# A nanobody against a mycobacterial lipocalin-like protein

This site on a lipocalin-like domain-containing protein from Mycobacteriaceae posed a mixed chemical problem: an exposed strand edge and a hydrophobic patch lay among acidic loops. A binder had to cover the greasy surface without stranding the nearby carboxylates away from water.

Target: MPEAYALVMIHTAVIGVCEYRISTEEDVIEARWITADQVEEGCKICRGRATGDTSNGFPGDYHVKYFGAEDELVGDLDLHIEQLGDACRLTWRNRPDADSAPGEIAFEGIGFQTDGQSMVLTYWMTE

Starting nanobody: EVQLVESGGGLVQPGGSLRLSCTASGMIRGLINMGWYRQAPGNQRELAATIYILGYTEYADSVKGRFTISRDKNTVYLQMNSLKPEDTAVYYCHLLTSRGGGATVDYWGQGTQVTVSS

Folding the sequences together gives this model.
Amino acid sequence: MPEAYALVMIHTAVIGVCEYRISTEEDVIEARWITADQVEEGCKICRGRATGDTSNGFPGDYHVKYFGAEDELVGDLDLHIEQLGDACRLTWRNRPDADSAPGEIAFEGIGFQTDGQSMVLTYWMTE
Amino acid sequence: EVQLVESGGGLVQPGGSLRLSCTASGMIRGLINMGWYRQAPGNQRELAATIYILGYTEYADSVKGRFTISRDKNTVYLQMNSLKPEDTAVYYCHLLTSRGGGATVDYWGQGTQVTVSS
């Protein structure tokens, strides 16, 4: 196995930030997001919606859809959130029925909770 | 500003494969999706395949299962398998960006000919 460790450099076409908030609607997480390349004068924060069991907070598995600035569907993914101490690790996979690369990891991310009902996170497209 | 460099077209027999690539150079802001449209003689230009910024893909029904779109950084690839004479067309790389305020900007490549003929 691995030699003690490897320095990881993340090379990605897509990197961004996102806020998750557990909704008052049962078993829903609302998302607000933007990619680095969308940030310019007049830009809009985009939204998304994850569904899954939120009874124990953020950790769990969700079906998440992300919408662009004109509410067009731009992402449709399986999301896994795990709590690792004070931080969360997030993994997004293509859906099993996706036309391209089904079941493969599309994005990874890290974040932390801000007030028990919200999380801030960064994410990046995997190779 | 943004320039699209396409490659991979050509002549192929039915049942064959081709892989198109398109690299966007220059500064891309507000990417929404990137992909290909195609136009056969006498027809209007139609979407063949596109991939959105967070990975969602769309395909024309006529190519589902045979074509696969993928992205690596600023390059998008279209793997075309099991080609049919009906796939004969000029394939145009297309990139859609947002300018904010609901406005969008399209960028088009010069097109690459794909000919499927025995």

Numbering is sequential along each chain, not by an antibody scheme. At the start, the binder's CDR2 loop paired with the backbone of target Val74, while CDR1 met target Asp37. All structures and binding effects here were computed, so they are plausible guesses rather than measurements. Each mutant was built from the parent, the best design up to that point.

## Leu54Phe

Binder Leu54 lay against target Trp33, Tyr66, Val74 and Phe107, with a backbone hydrogen bond to Val74. Adding Leu54Phe was predicted to make binding tighter, and this mutant became the parent. The ring kept those contacts and also reached target Val14, Thr35 and Tyr123, probably filling the aromatic pocket more completely.

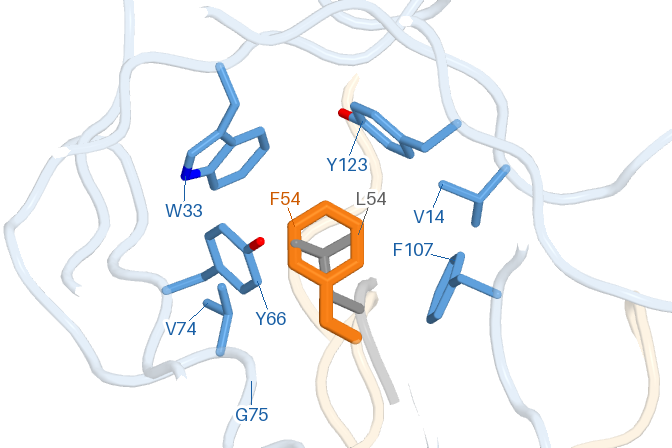
Leu54Phe, old side chain gray and new orange, with target residues including Trp33, Tyr66, Phe107 and Tyr123 in blue. The close-ups each come from a single predicted structure, whose polar contacts are dashed; a bond that most other predictions lack is treated as absent in the text.

## Tyr56Met

Binder Tyr56 rested on target Leu73 and Val74 and paired with the Val74 backbone. My guess from the modelling was that Tyr56Met weakened binding. Methionine kept the pairing and added target Gly75 and Asp76, but binder Ile53 lost target Val74. The rigid ring may have supported the loop better.

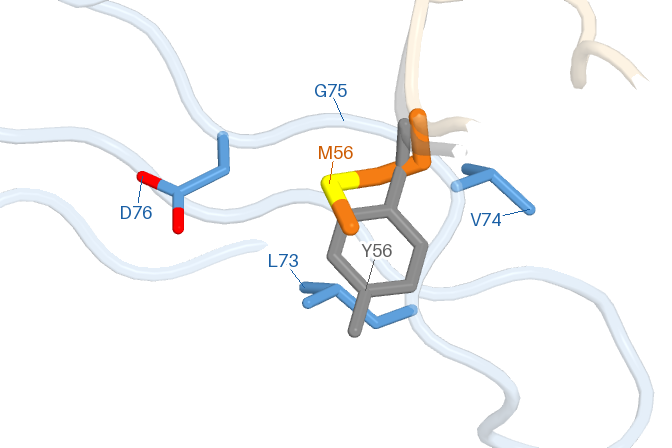
Tyr56Met beside target Leu73, Val74, Gly75 and Asp76.

## Leu31Phe, Phe54Leu and Tyr56Ala

Binder Leu31 hydrogen-bonded through its backbone to target Asp37, while Phe54 filled the pocket and Tyr56 covered the strand. My read of the prediction was a probable loss in affinity. Leu54 surrendered the extra pocket contacts, Phe31 only grazed Asp37, and Ala56 kept the pairing. Undoing Leu54Phe likely contributed.

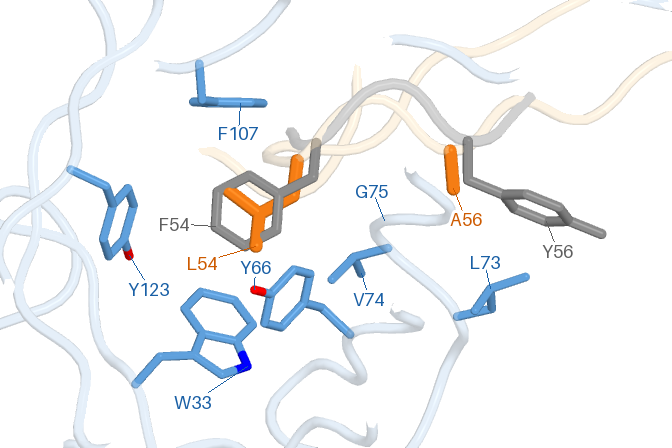
Phe54Leu and Tyr56Ala with target Trp33, Tyr66, Leu73 and Val74.

## Ile53Gln, Phe54Ile and Tyr59Phe

Beside Phe54 in its pocket, binder Ile53 touched target Trp33 and Val74; binder Tyr59 hydrogen-bonded to target Asp99. If tested, this mutant was expected to finish far behind the parent. The nanobody docked differently, with Gln53 bonding to the backbone of target Asp76 and Phe59 lacking a stable partner. No single mutation could be blamed.

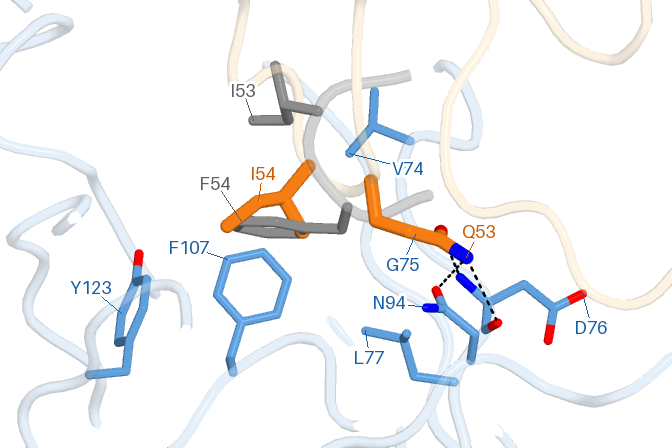
Phe54Ile and Ile53Gln near target Val74, Asp76, Leu77 and Phe107.

## Ile32Gly

Binder Ile32 only brushed target Glu72. Adding Ile32Gly was predicted to make binding weaker. Glycine made no lasting contact, and binder Gly30 and Leu31 lost their hydrogen bonds to target Asp37. Isoleucine therefore seemed to matter for holding CDR1 in shape.

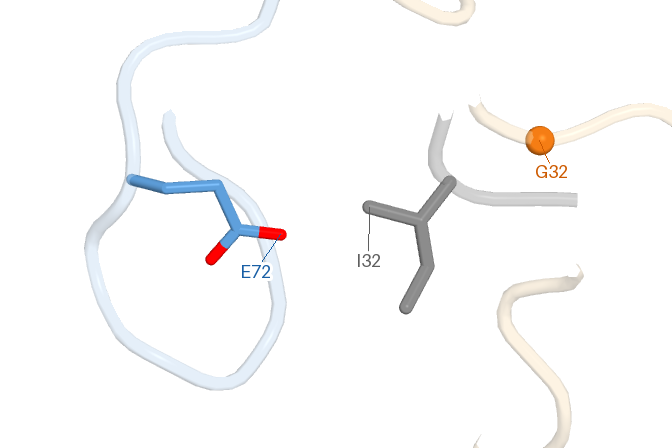
Ile32Gly near target Glu72.

## Arg29Leu, Ile53Glu and Gly101Asn

Binder Arg29 formed a salt bridge with target Glu40, Ile53 bordered the pocket, and Gly101 paired with the backbone of target Gly42. My guess from the modelling was that these mutations greatly weakened binding. The pose shifted, the bridge and that pairing disappeared, and Glu53 bonded to target His11. Removing a positive charge and adding a negative one probably suited this acidic surface poorly.

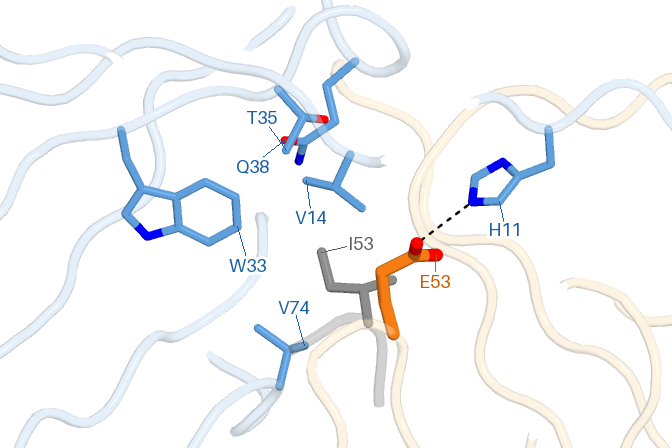
Ile53Glu among target His11, Val14, Trp33 and Val74.

## Ile53Phe, Thr57Arg and Gly101Tyr

Binder Ile53 met target Trp33 and Val74, Thr57 skimmed target Asp99, and Gly101 bonded to target Gly42. The prediction read as a probable large loss in affinity. No reliable binding arrangement emerged. Crowding was plausible, since every replacement was larger, but its source could not be assigned.

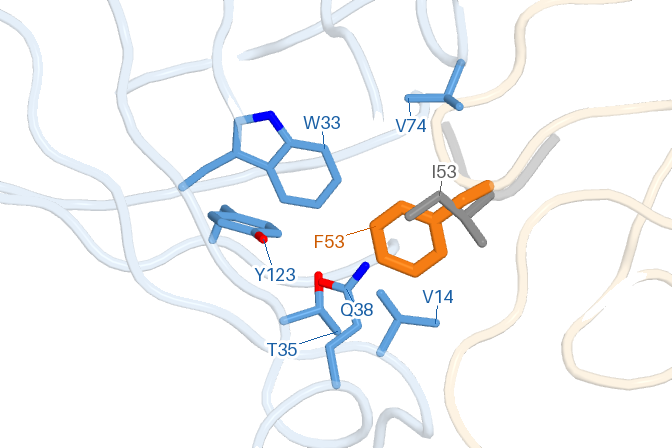
Ile53Phe with target Val14, Trp33, Val74 and Tyr123.

## Gly30His

Binder Gly30 held target Asp37 through backbone hydrogen bonds. In a test, Gly30His was expected to fall behind the parent. Histidine added bonds to target Gln38 and Glu40, but binder Gly101 lost its pairing with target Gly42. A side chain here may have gained its contacts at the expense of CDR3.

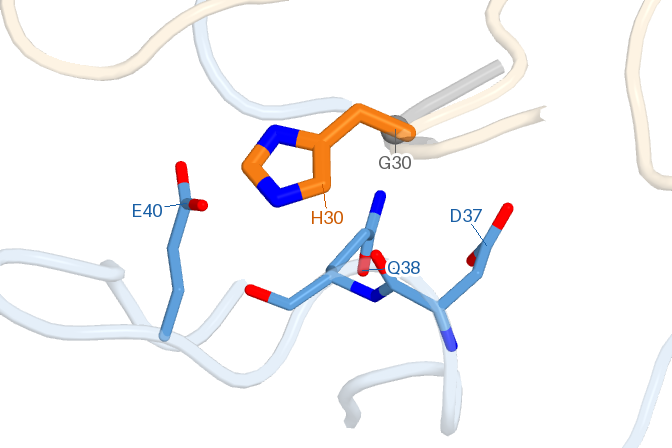
Gly30His beside target Asp37, Gln38 and Glu40.

## Gly30Glu, Tyr56Leu and Thr57Ser

Binder Gly30 bonded to target Asp37, Tyr56 lay along the strand, and Thr57 grazed target Asp99. Adding these mutations was predicted to make binding much weaker. The nanobody could not be placed with confidence. Repulsion between Glu30 and the acidic surface was one possible cause, and removal of the tyrosine ring another.

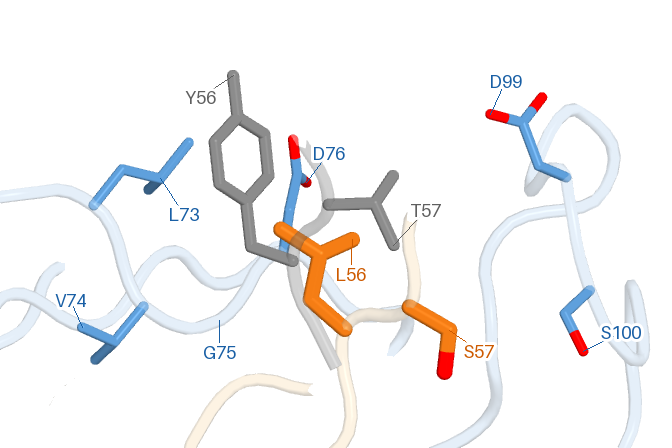
Tyr56Leu and Thr57Ser with target Leu73, Val74 and Asp99.

## Ile53Phe

Binder Ile53, against target Trp33 and Val74, was now changed alone. My guess from the modelling was that Ile53Phe sharply weakened binding. Again no dependable pose appeared, so this mutation could have sufficed to spoil the earlier triple containing it. The pocket's rim apparently could not accommodate a ring.

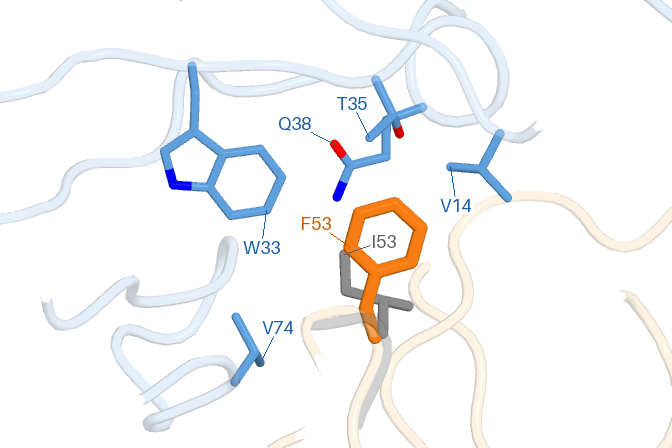
Ile53Phe with target Val14, Trp33, Thr35 and Val74.

## Phe54Leu, Tyr59Gly and Gly101Gln

Binder Phe54 occupied the pocket, while Tyr59 and Gly101 bonded to target Asp99 and Gly42, respectively. My read was a probable loss in predicted affinity. Leu54 reached less of the pocket, and neither Gly59 nor Gln101 held a partner. The cost may have been spread across these sites.

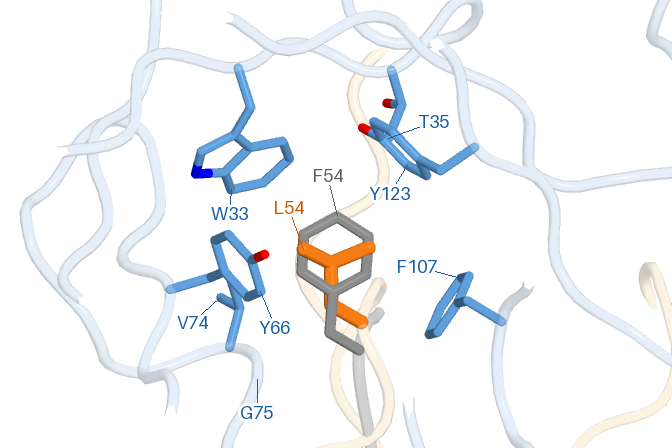
Phe54Leu among target Trp33, Tyr66, Phe107 and Tyr123.

## Arg29Asn, Tyr56Met and Thr57Lys

Binder Arg29 paired with target Glu40, Tyr56 covered target Leu73 and Val74, and Thr57 lay just within reach of target Asp99. If tested, this mutant was expected to trail the parent by far. Lys57 gained a salt bridge to Asp99, but Asn29 lost the one to Glu40, perhaps compounding the cost already seen with Tyr56Met.

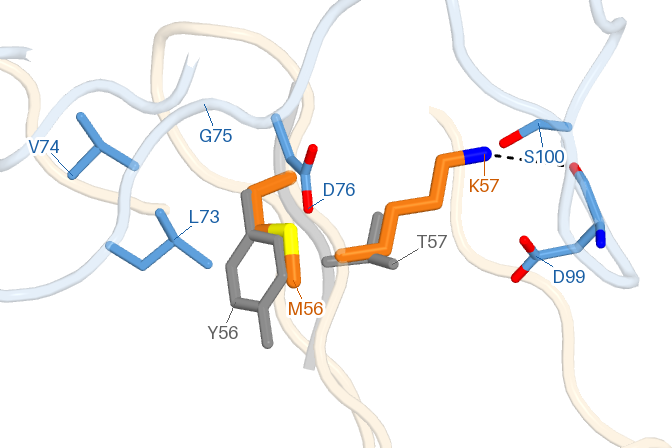
Tyr56Met and Thr57Lys with target Leu73, Val74 and Asp99.

## Thr57Lys

Binder Thr57 had only marginal contact with target Asp99. Adding Thr57Lys alone was predicted to leave binding about the same, and it was not kept. Lysine formed a salt bridge with Asp99 and a hydrogen bond to target Ser100. The cost of desolvating and ordering a flexible side chain may have cancelled their benefit.

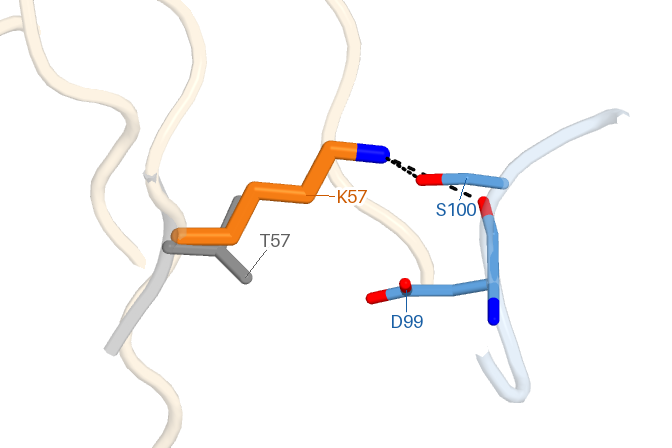
Thr57Lys beside target Asp99 and Ser100.

## Arg29Trp

Binder Arg29 supplied the salt bridge to target Glu40. My guess from the modelling was that Arg29Trp weakened binding. Tryptophan spread over target Asp37, Val39 and Glu40 and made hydrogen bonds there, but these apparently could not replace a complementary charge.

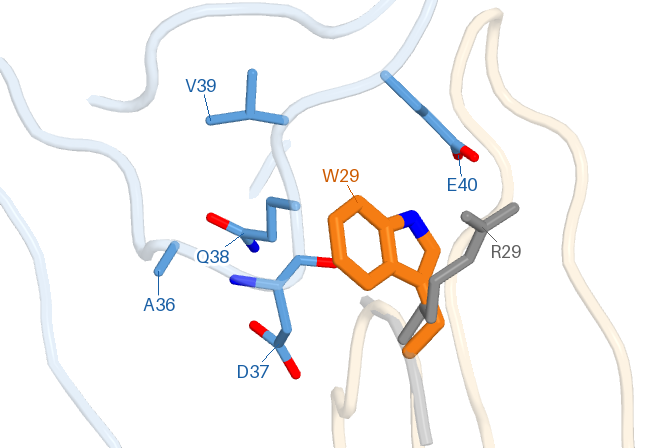
Arg29Trp with target Asp37, Val39 and Glu40.

## Leu31Phe, Gly55Asn and Ser98Gln

Binder Leu31 bonded through its backbone to target Asp37, while Gly55 and Ser98 lightly touched target Val74 and Glu40, respectively. My read of the prediction was a probable gain in affinity, and this mutant became the parent. Phe31 kept its bond, Asn55 hydrogen-bonded to target Asn94, and Gln98 to target Glu70. These polar contacts plausibly helped, although no mutation was isolated.

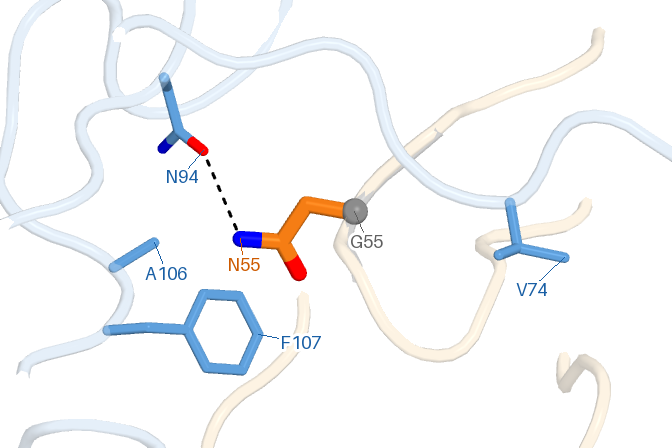
Gly55Asn among target Val74, Asn94, Ala106 and Phe107.

## Gly30Tyr, Tyr52Trp and Gln98Tyr

Binder Gly30 bonded to target Asp37, Tyr52 leaned on target Val74, and Gln98 bonded to target Glu70. In a test, this mutant was expected to come out behind the new parent. The rings found target Val14, Glu72 and Gln38, respectively. However, the Glu70 bond and binder Tyr56's backbone pairing were lost, which probably outweighed the added packing.

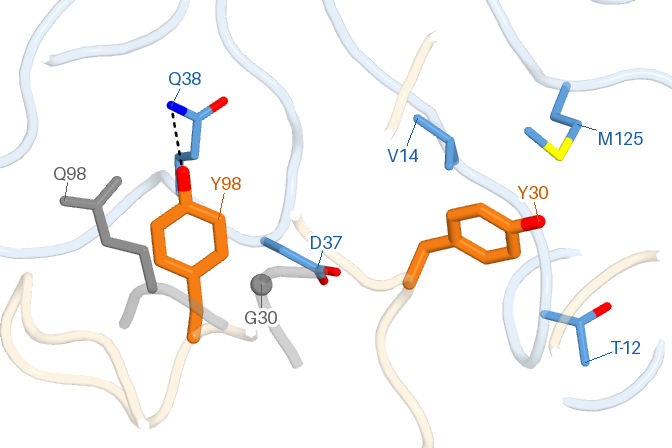
Gly30Tyr and Gln98Tyr near target Val14, Asp37 and Gln38, with the old binder laid onto the new pose.

## Tyr56Ala, Gly102Asp and Thr104Tyr

Binder Tyr56 covered the strand, whereas Gly102 and Thr104 had no consistent partners. Adding these mutations was predicted to make binding weaker. Tyr104 bonded to target Glu70 as binder Gln98 let go of it, and Asp102 scarcely reached target Lys44. Exchanging partners seemingly did little to offset the missing ring at 56.

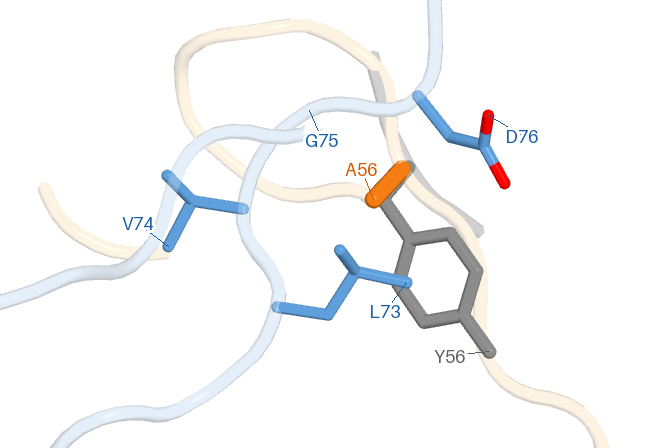
Tyr56Ala beside target Leu73, Val74, Gly75 and Asp76.

## Phe54Leu, Tyr56Ser and Arg99Tyr

Binder Phe54 and Tyr56 held the pocket and strand, and binder Arg99 formed a salt bridge with target Glu40. My guess from the modelling was that these mutations greatly weakened binding. Ser56 added hydrogen bonds along the strand, but Leu54 lost target Tyr123 and Tyr99 offered Glu40 no charge. Losing both CDR2 rings along with the bridge probably accounted for the drop.

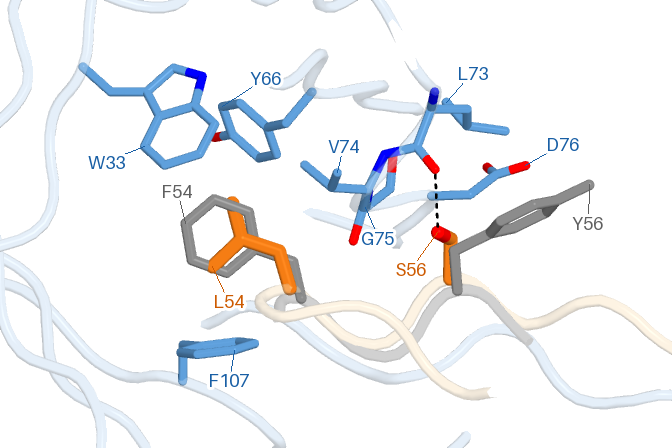
Phe54Leu and Tyr56Ser with target Trp33, Tyr66, Leu73 and Val74.

## What this target wanted

The best design carried Leu31Phe, Leu54Phe, Gly55Asn and Ser98Gln. It was predicted to bind far better than the start, with a confidently modelled interface.

Final nanobody: EVQLVESGGGLVQPGGSLRLSCTASGMIRGFINMGWYRQAPGNQRELAATIYIFNYTEYADSVKGRFTISRDKNTVYLQMNSLKPEDTAVYYCHLLTQRGGGATVDYWGQGTQVTVSS

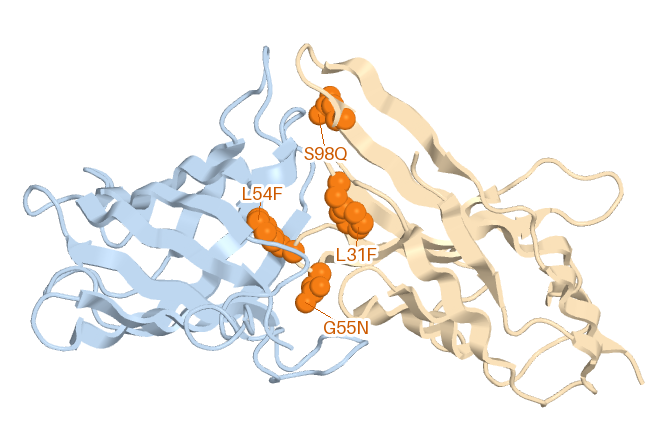
The final complex, target pale blue and binder pale orange, with side chains that differ from the start as orange spheres.

The predictions favored an interface centered on the binder's CDR2: phenylalanine at 54 in the aromatic pocket, isoleucine at 53 on its rim, and tyrosine at 56 along the strand, with the backbones of 54 and 56 paired to target Val74.

Around that core, they favored positive or neutral polar partners for a largely acidic surface. Binder Arg29 and Arg99 each met target Glu40 at some stage, and Asn55 and Gln98 reached target Asn94 and Glu70, though those two were judged only together with Phe31. Binder Gly30 and Ile32 appeared to preserve the loop geometry needed for backbone bonds. Tyr59 and Gly101 also looked worth keeping, on evidence from combined mutations alone.

The predictions disfavored a ring at binder position 53, and possibly polar residues there, along with non-aromatic replacements at 54 or 56, side chains at 30, glycine at 32 and removal of the arginines. Extra contacts alone were a poor guide: a new salt bridge at 57 made little predicted difference, and added packing often came at the price of an existing bond.